# Fitting a minibinder to a thioesterase domain

The binder covers a patch of β-strands and adjoining loops on a thioesterase domain-containing protein from an Alphaproteobacteria bacterium. The surface mixes hydrophobic side chains with positively charged arginines and lysines.

Target sequence: MSDSPEIPEGFAPIEKPSSFGQLLGPVYEREDDDGSFVRAIMVEEKHTNLGGVVHGGVLMSFVDVIMGTTSYRHAGRSGASIRIVSDFVAPARIGDWLEGRGEVVKATRSVVFARGLLTVEGRTILTATGNYKLRGEPRSDR

Starting sequence of the helical, 76-residue minibinder: RRRRRFSPRFRRIVERAERALRNGDLDRFFELLAELDEDDADRAVLLVLAGLGYEDEVLRALDEDDEEEIRRFRRR

Co-folded model of the target and the binder:
Amino acid sequence: MSDSPEIPEGFAPIEKPSSFGQLLGPVYEREDDDGSFVRAIMVEEKHTNLGGVVHGGVLMSFVDVIMGTTSYRHAGRSGASIRIVSDFVAPARIGDWLEGRGEVVKATRSVVFARGLLTVEGRTILTATGNYKLRGEPRSDR
Amino acid sequence: RRRRRFSPRFRRIVERAERALRNGDLDRFFELLAELDEDDADRAVLLVLAGLGYEDEVLRALDEDDEEEIRRFRRR
């Protein structure tokens, strides 16, 4: 029996999620005034292993989405995940509102170094860093 | 000018940068890259990632010409 989740103020489902995004989702997003974003999922049974704890693979997939989006917003073009390194800090459980945030640490011409953070009510669930190889050449006129 | 020579200095920087990134020392990593011009720093990042075990991921993200350069650097 599914319930309608209460979605925190400012969040809305992302539009046109990929097939993989639909498996994780619904994925929600809130854009803040400074141009940063927060993405979130409501943890459901489909995300969990036995005992209602979110599967580590879900956390890795979600933080990859976070850092990949962060890279895209920084560079204006898509990138491929090369490397993701993460620390699993605490469990997330059914009913948790799992938030993800990213930042660009630095970039070269073709590689973005991103950092990702997953939280539940301010509690750190997972931290990560990643490298995203940008496709194509940067546009000089933007 | 896509031609880059792999000088002994460039190789030493890549090796030291690889060690820094392996250890999670991003400050040191970018300090080492700052010794290189923009094109060489970009290439160094890709070579470091390949040396850390992500060669296939790096090669899949590159055009064929850039793939050949990575393979040439890694040949003994």
């Amino acid at each position: 029996m599914s319930d309608s989740p209460e979605i925190p103020e400012g969040f809305a489902p992302i539009e046109k999620p990929s097939s993989f995004g639909q498996l994780l989702g619904p994925v929600y997003e809130r854009e803040d005034d400074d141009g940063s974003f927060v993405r979130a999922i409501m943890v459901e049974e489909k995300h969990t292993n036995l005992g209602g704890v979110v599967h580590g693979g879900v956390l890795m997939s979600f933080v990859d989405v976070i850092m990949g989006t962060t890279s895209y917003r920084h560079a204006g073009r898509s990138g491929a995940s090369i490397r993701i390194v993460s620390d699993f800090v605490a469990p997330a459980r059914i009913g948790d509102w799992l938030e993800g945030r990213g930042e660009v640490v630095k970039a070269t011409r073709s590689v973005v170094f991103a950092r990702g953070l997953l939280t539940v009510e301010g509690r750190t669930i997972l931290t990560a860093t990643g490298n995203y190889k940008l496709r194509g050449e940067p546009r000089s006129d933007r | 000018r896509r031609r880059r020579r792999f000088s002994p200095r460039f190789r030493r920087i890549v090796e030291r940068a690889e060690r820094a990134l392996r250890n999670g020392d991003l400050d040191r990593f970018f300090e080492l890259l700052a010794e290189l011009d923009e094109d060489d720093a970009d290439r160094a990042v890709l070579l470091v990632l390949a040396g850390l075990g992500y060669e296939d991921e790096v090669l899949r993200a590159l055009d064929e010409d850039d793939e050949e350069e990575i393979r040439r650097f890694r040949r003994r």

The structures here are computed rather than measured, so read every effect on binding as a prediction. Each mutant is built on and compared with the parent, the best design so far. Mutations are always in the binder, and residues numbered 80 or higher are the target's.

## Mutant 1

Q: Binder Ala61, in helix 4, rests against target Lys133. Does Ala61Leu reduce predicted binding?

A: Yes, it reduces it, and the parent stays. Leucine still meets Lys133, but Leu46 loses Val111 and Leu49 loses Arg83. The extra bulk may lift neighbouring helix 3 off the strands.

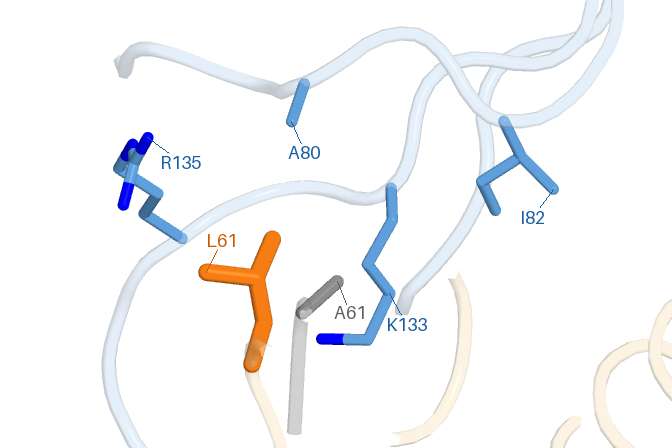
Ala61Leu near Ile82 and Lys133, with the old side chain gray, the new one orange and target residues blue. Dashes in these pictures mark polar contacts in a single prediction; a bond that most other predictions lack is treated as absent in the text.

## Mutant 2

Q: Glu38 in helix 3 grazes target Arg109, while Tyr54 in helix 4 lies against Ile82 and Arg83. Is predicted binding lower or higher after Glu38Ala and Tyr54Phe?

A: Neither; it is essentially the same, so the parent stays. Ala38 makes no lasting contact, and Phe54 keeps both partners. The ring seems sufficient without its hydroxyl.

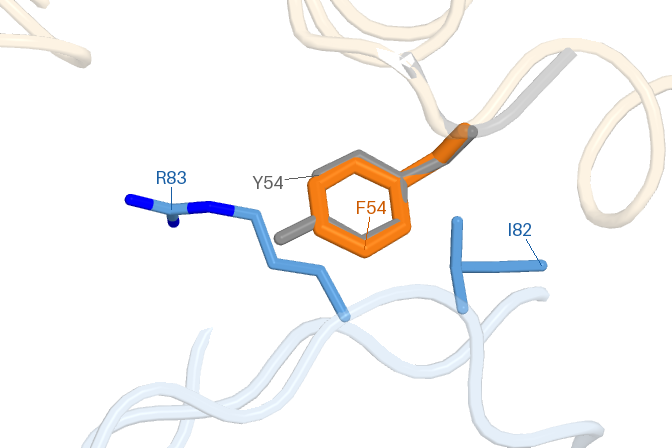
Tyr54Phe beside target Ile82 and Arg83.

## Mutant 3

Q: Glu57 in helix 4 leans on target Ile82. Does Glu57Arg cost us anything in predicted binding?

A: Yes, binding is expected to drop, and we keep Glu57. The mutant cannot be placed reliably on the target. A positive charge plausibly suits this basic surface less well than a negative one.

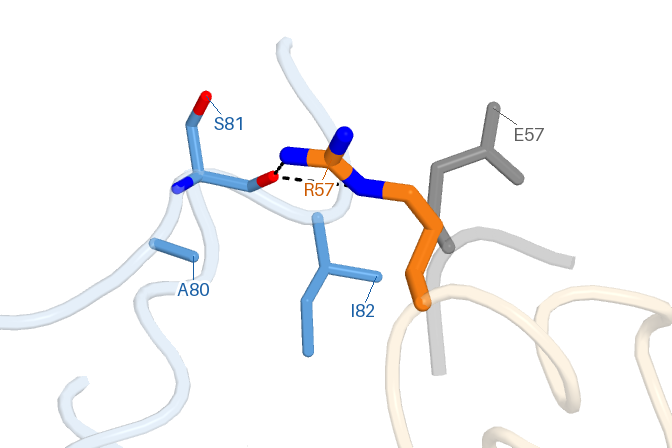
Glu57Arg with target Ala80, Ser81 and Ile82.

## Mutant 4

Q: Leu21 in helix 1 contacts target Arg83 and Phe113, and Glu38 brushes Arg109. What do you predict for target engagement after Leu21Val and Glu38Arg?

A: Probably much weaker engagement, so both are dropped. No dependable binding arrangement emerges. Valine may be too short to reach, and Arg38 may repel Arg109, but the pair cannot be separated here.

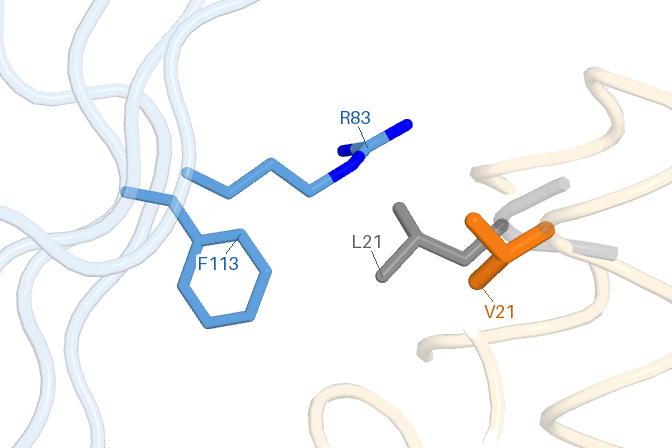
Leu21Val near target Arg83 and Phe113.

## Mutant 5

Q: Arg2 sits in a loop without lasting target contact, while Leu21 meets Arg83 and Phe113. True or false: relative to the parent, Arg2Tyr with Leu21Phe would favor predicted binding.

A: True, and this mutant becomes the parent. Tyr2 also makes no lasting contact, and Phe21 keeps both partners. A broad ring may fit better against an aromatic neighbour and a flat arginine group, although Tyr2 could contribute indirectly.

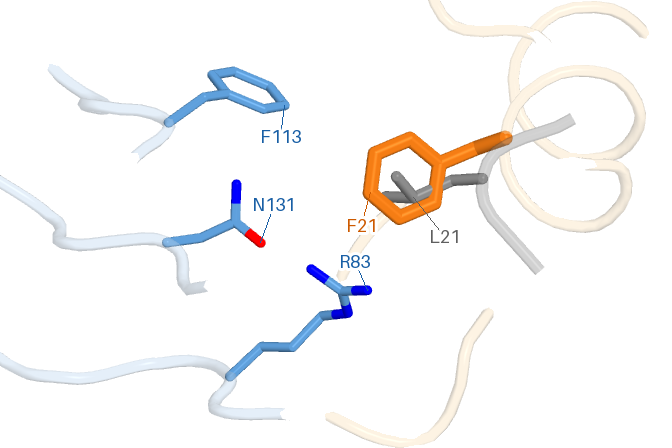
Leu21Phe among target Arg83, Phe113 and Asn131.

## Mutant 6

Q: In helix 3, Val45 touches target Val111 and Phe113, and Leu46 touches Val111 and Lys133. What is the verdict on Val45Trp with Leu46Ile?

A: Strongly detrimental to predicted binding, so neither is kept. The binder's placement becomes uncertain. Tryptophan may overfill the space, and isoleucine, branched close to the backbone, may fit poorly too.

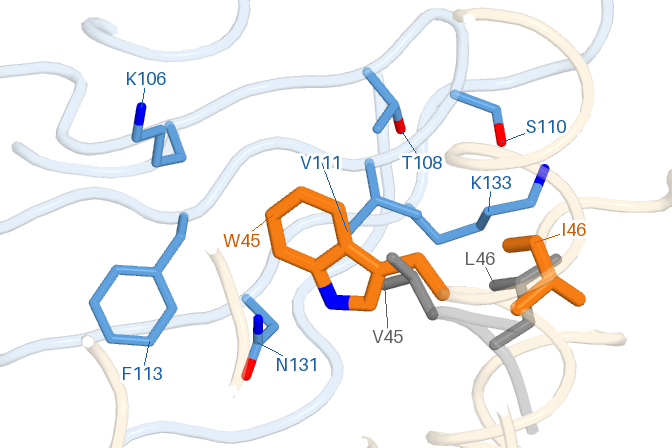
Val45Trp and Leu46Ile facing target Val111, Phe113 and Lys133.

## Mutant 7

Q: Also in helix 3, Asp39 forms a salt bridge with target Arg109, and Leu49 lies on Ile82 and Asn131. Do Asp39Gln and Leu49Asn reduce predicted binding?

A: Yes, sharply, and the parent stands. Modelling finds no convincing complex. One mutation removes a complementary charge and the other makes a hydrophobic contact polar, so either could be responsible.

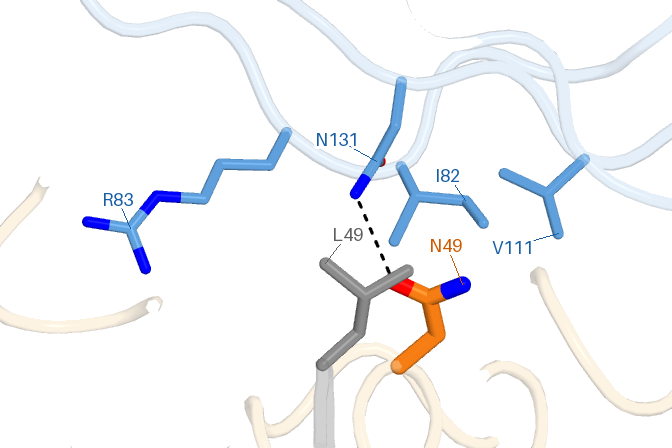
Leu49Asn with target Ile82, Arg83, Val111 and Asn131.

## Mutant 8

Q: The parent now carries Tyr2 and Phe21, with Glu57 still against target Ile82. Is predicted binding lower or higher after Glu57Arg here?

A: Much lower, so Glu57 remains. Arginine touches Ile82, but the binder shifts. Leu46 trades Val111 for Ser110, Leu49 loses Asn131, and Ala61 leaves Lys133. The longer, positive side chain appears to unsettle contacts well beyond its own.

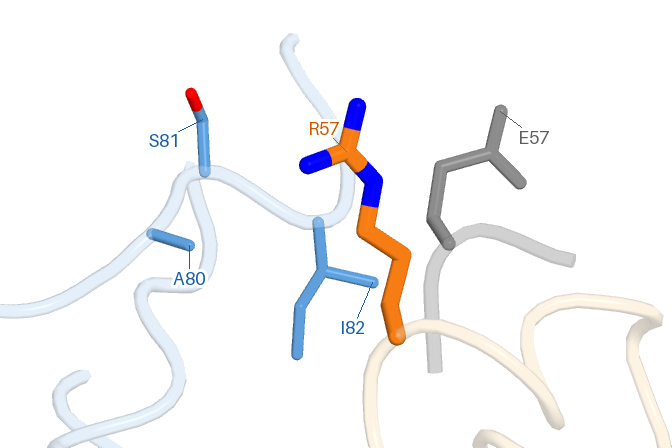
Glu57Arg alongside target Ala80, Ser81 and Ile82.

## Mutant 9

Q: Phe21 contacts target Arg83 and Phe113, and Phe29 in helix 2 also meets Phe113. Do Phe21Met and Phe29Tyr cost us anything in predicted binding?

A: Yes, a great deal, and both are discarded. Met21 keeps its partners, but Tyr29 and Val45 lose Phe113. New contacts from Phe30 to Val105 and Leu52 to Arg83 apparently cannot make up for a disrupted cluster around Phe113.

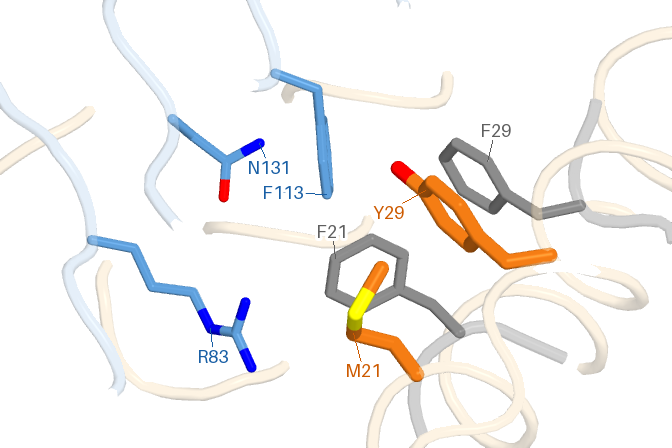
Phe21Met and Phe29Tyr around target Arg83 and Phe113.

## Mutant 10

Q: Asp39 pairs with target Arg109, and Val58 in helix 4 just reaches Ile82. What do you predict for engagement after Asp39Leu and Val58Pro?

A: Probably far weaker engagement, leaving the parent in place. No trustworthy complex is found. Leucine cannot form the salt bridge, and proline may distort helix 4 by removing a backbone hydrogen bond.

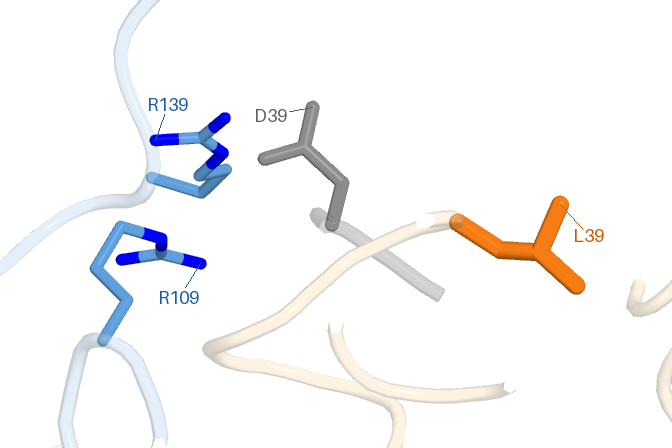
Asp39Leu, overlaid on the parent's pose, with target Arg109 and Arg139.

## Mutant 11

Q: Glu57 touches target Ile82, and Ala61 touches Lys133. True or false: Glu57Tyr with Ala61Phe would favor predicted binding.

A: False; the pair would disfavor it and is set aside. Both rings keep the old partners, and Phe61 adds Arg135. However, Leu46 loses Val111, and Leu49 loses Ile82 and Asn131. Bulk on helix 4 seems to come at the expense of helix 3.

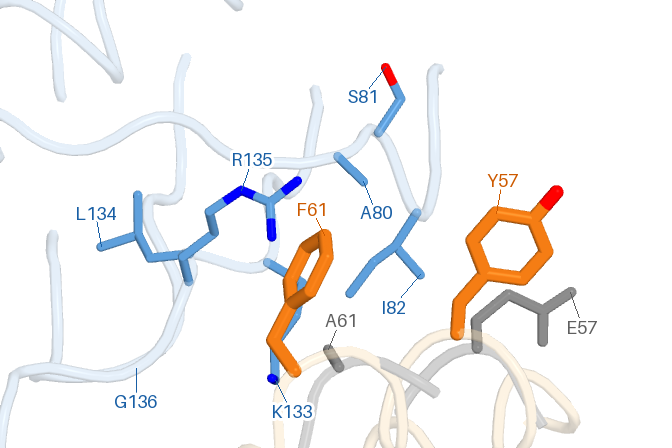
Glu57Tyr and Ala61Phe near target Ile82, Lys133 and Arg135, with the parent overlaid on the mutant's pose.

## Mutant 12

Q: Val45 sits against target Val111 and Phe113, while Asp66 in helix 5 has no lasting target contact. What is the verdict on Val45Ala with Asp66Glu?

A: Beneficial to predicted binding, giving us a new parent. Ala45 keeps both contacts, Glu66 forms a salt bridge with Lys133, and Leu62 now meets that lysine too. Alanine may let the helix settle closer, while glutamate's extra carbon extends its reach. Either or both could explain the gain.

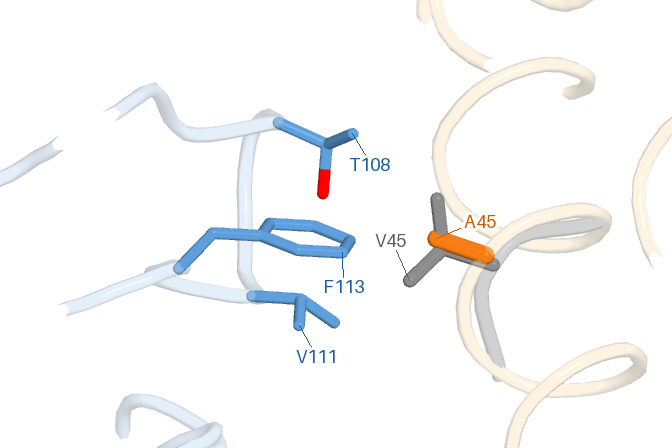
Val45Ala facing target Thr108, Val111 and Phe113.

## Mutant 13

Q: Leu46 contacts target Val111 and Lys133. Does Leu46Phe reduce predicted binding?

A: Yes, severely, so leucine stays. The ring keeps both partners and Val58 gains Ile82, but Asp42 no longer nestles against Thr108. These modest changes do not fully explain the drop; the rigid ring may fit awkwardly.

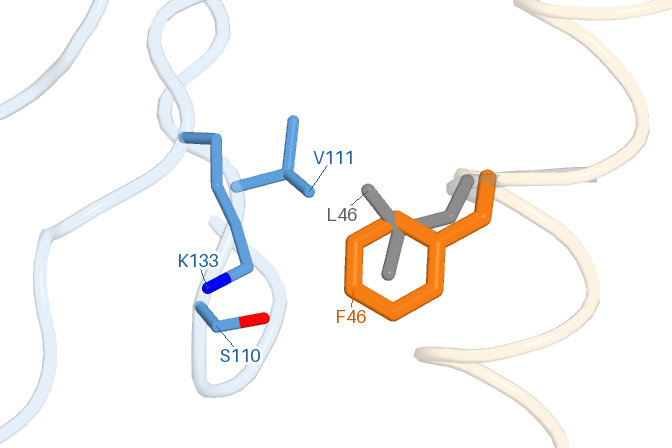
Leu46Phe beside target Ser110, Val111 and Lys133.

## Mutant 14

Q: Phe21 lies against target Arg83 and Phe113. Is predicted binding lower or higher after Phe21Thr?

A: Far lower, and we keep Phe21. Threonine loses Phe113 and only skims Arg83. This single mutation suggests that the position needs a large hydrophobic side chain to span the gap.

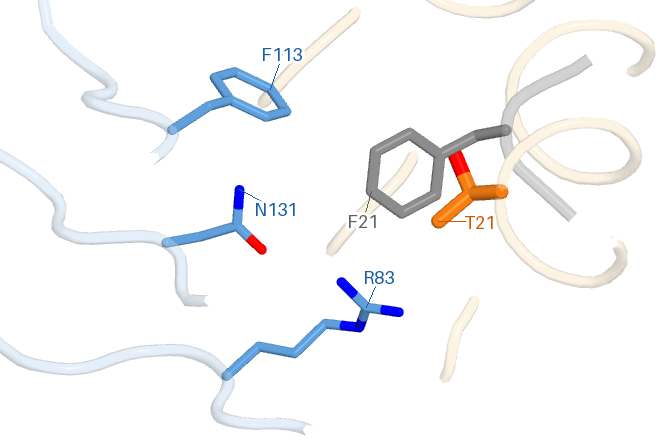
Phe21Thr with target Arg83, Phe113 and Asn131.

## Mutant 15

Q: Leu62, in the loop after helix 4, presses on target Lys133. Does Leu62Ala cost us anything in predicted binding?

A: No, it gains binding in the model and becomes the parent. Alanine hardly touches Lys133, so added contact cannot explain the result. Trimming the leucine may relieve crowding where the lysine meets Glu66.

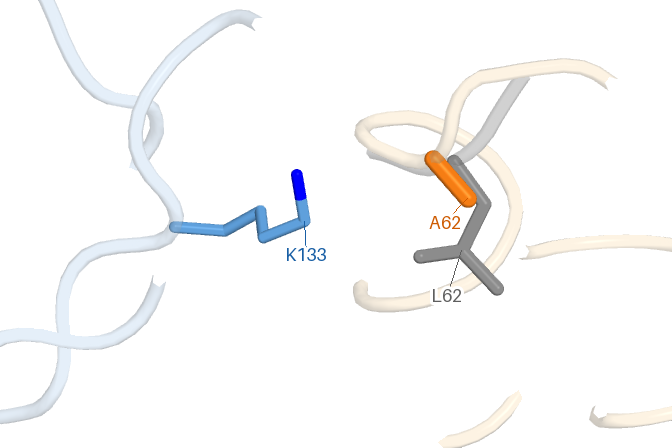
Leu62Ala next to target Lys133.

## Mutant 16

Q: Ala61 still touches target Lys133, and Arg75 in helix 5 has no lasting target contact. What do you predict for engagement after Ala61Leu and Arg75Ala?

A: Probably weaker engagement, so the parent holds. Ala75 makes no lasting contact either, while Leu61 adds Ala80 and Arg135. Leu49 swaps Ile82 for Val111, and binder Arg60 approaches Arg135. Altered packing and repulsion may outweigh the additions.

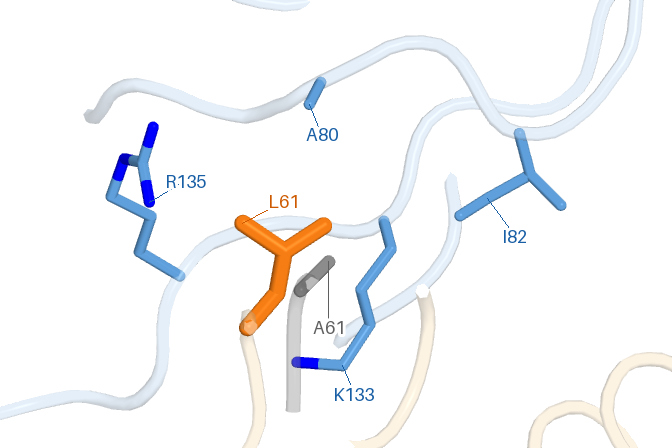
Ala61Leu among target Ala80, Ile82, Lys133 and Arg135.

## Mutant 17

Q: Loop residue Arg3 has no lasting target contact, whereas Ala61 meets Lys133. True or false: Arg3Gly with Ala61Leu would favor predicted binding.

A: False; it would disfavor binding, and neither is retained. Gly3 stays out of the interface. Leu61 touches Ala80 and Lys133 and makes a backbone hydrogen bond with Gly136. Leu49 gains Val111, Asp63 gains Gly136, and Glu64 gains Arg139. These added contacts leave the decline unexplained.

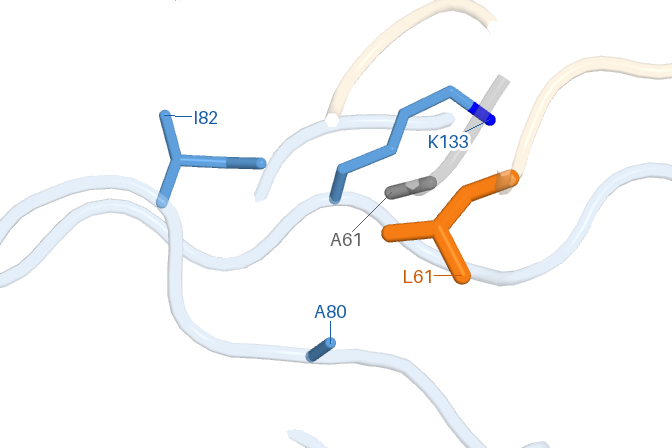
Ala61Leu near target Ala80, Ile82 and Lys133.

## Mutant 18

Q: Glu57 rests on target Ile82, and Ala61 on Lys133. What is the verdict on Glu57Arg with Ala61Leu?

A: Neutral for predicted binding, so the parent is unchanged. Arg57 keeps Ile82 and hydrogen-bonds to the Ser81 backbone, Leu61 touches Ala80 and Lys133, and Val58 gains Ile82. Each mutation alone hurt an earlier parent. Together they may seat helix 4 in a way that offsets their costs.

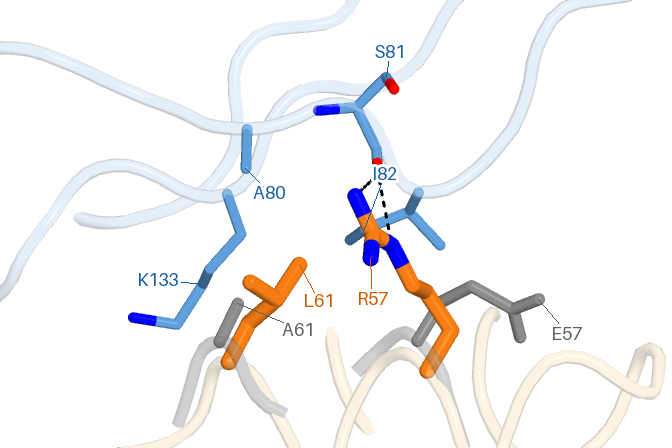
Glu57Arg and Ala61Leu with target Ala80, Ser81, Ile82 and Lys133.

## Mutant 19

Q: Glu57 contacts target Ile82, while Asp65 in helix 5 has no lasting partner on the target. Do Glu57Arg and Asp65Glu reduce predicted binding?

A: Yes, greatly, and the parent stays. Glu65 finds no partner, and Arg57 bonds to the Ser81 backbone but leaves Ile82. Leu46 gains Ser110, Leu49 gains Val111, and Ala61 makes a backbone hydrogen bond with Lys133, yet Ala45 loses Phe113. The new contacts seem a poor exchange for hydrophobic packing.

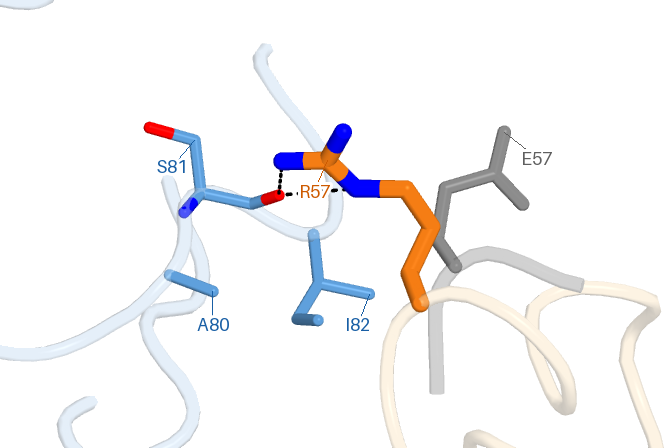
Glu57Arg near target Ala80, Ser81 and Ile82.

## What this target wants

The best design is mutant 15, which carries Arg2Tyr, Leu21Phe, Val45Ala, Leu62Ala and Asp66Glu. Its predicted binding is far better than the starting design's, and its interface is modelled with confidence.

Final sequence: RYRRRFSPRFRRIVERAERAFRNGDLDRFFELLAELDEDDADRAALLVLAGLGYEDEVLRAADEDEEEEIRRFRRR

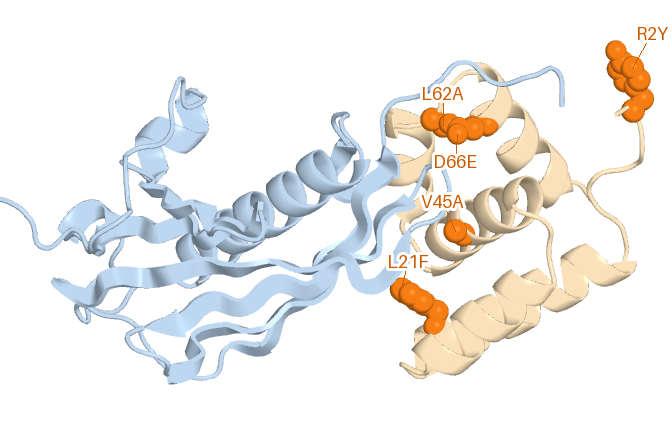
The final complex, with the target pale blue, the binder pale orange and side chains that differ from the start as orange spheres.

The predictions favor a closely fitted hydrophobic centre. Binder Phe21, Phe29 and Phe30 surround target Phe113. Ala45 and Leu46 cover Val111, while Leu49 and a ring at 54, tyrosine or phenylalanine, cover Ile82.

Around that centre, they favor acidic residues facing the target's positive charges. Asp39 and Asp42 pair with Arg109, and Asp42 also hydrogen-bonds to Thr108 and Ser110, though it was never mutated. Glu66 pairs with Lys133 and Arg139, and Glu69 also reaches Arg139. Binder Arg43 remains near Arg139, a possible repulsion left untested.

The predictions argue against a small residue at 21, a ring at 46, and, except when paired as in mutant 18, arginine at 57 or bulk at 61. Evidence from double mutants alone also cautions against tryptophan at 45, added polarity at 29 or 49, losing the charge at 39, and proline in helix 4. Near target Lys133, they favor small side chains at 61 and 62, even at the price of fewer contacts.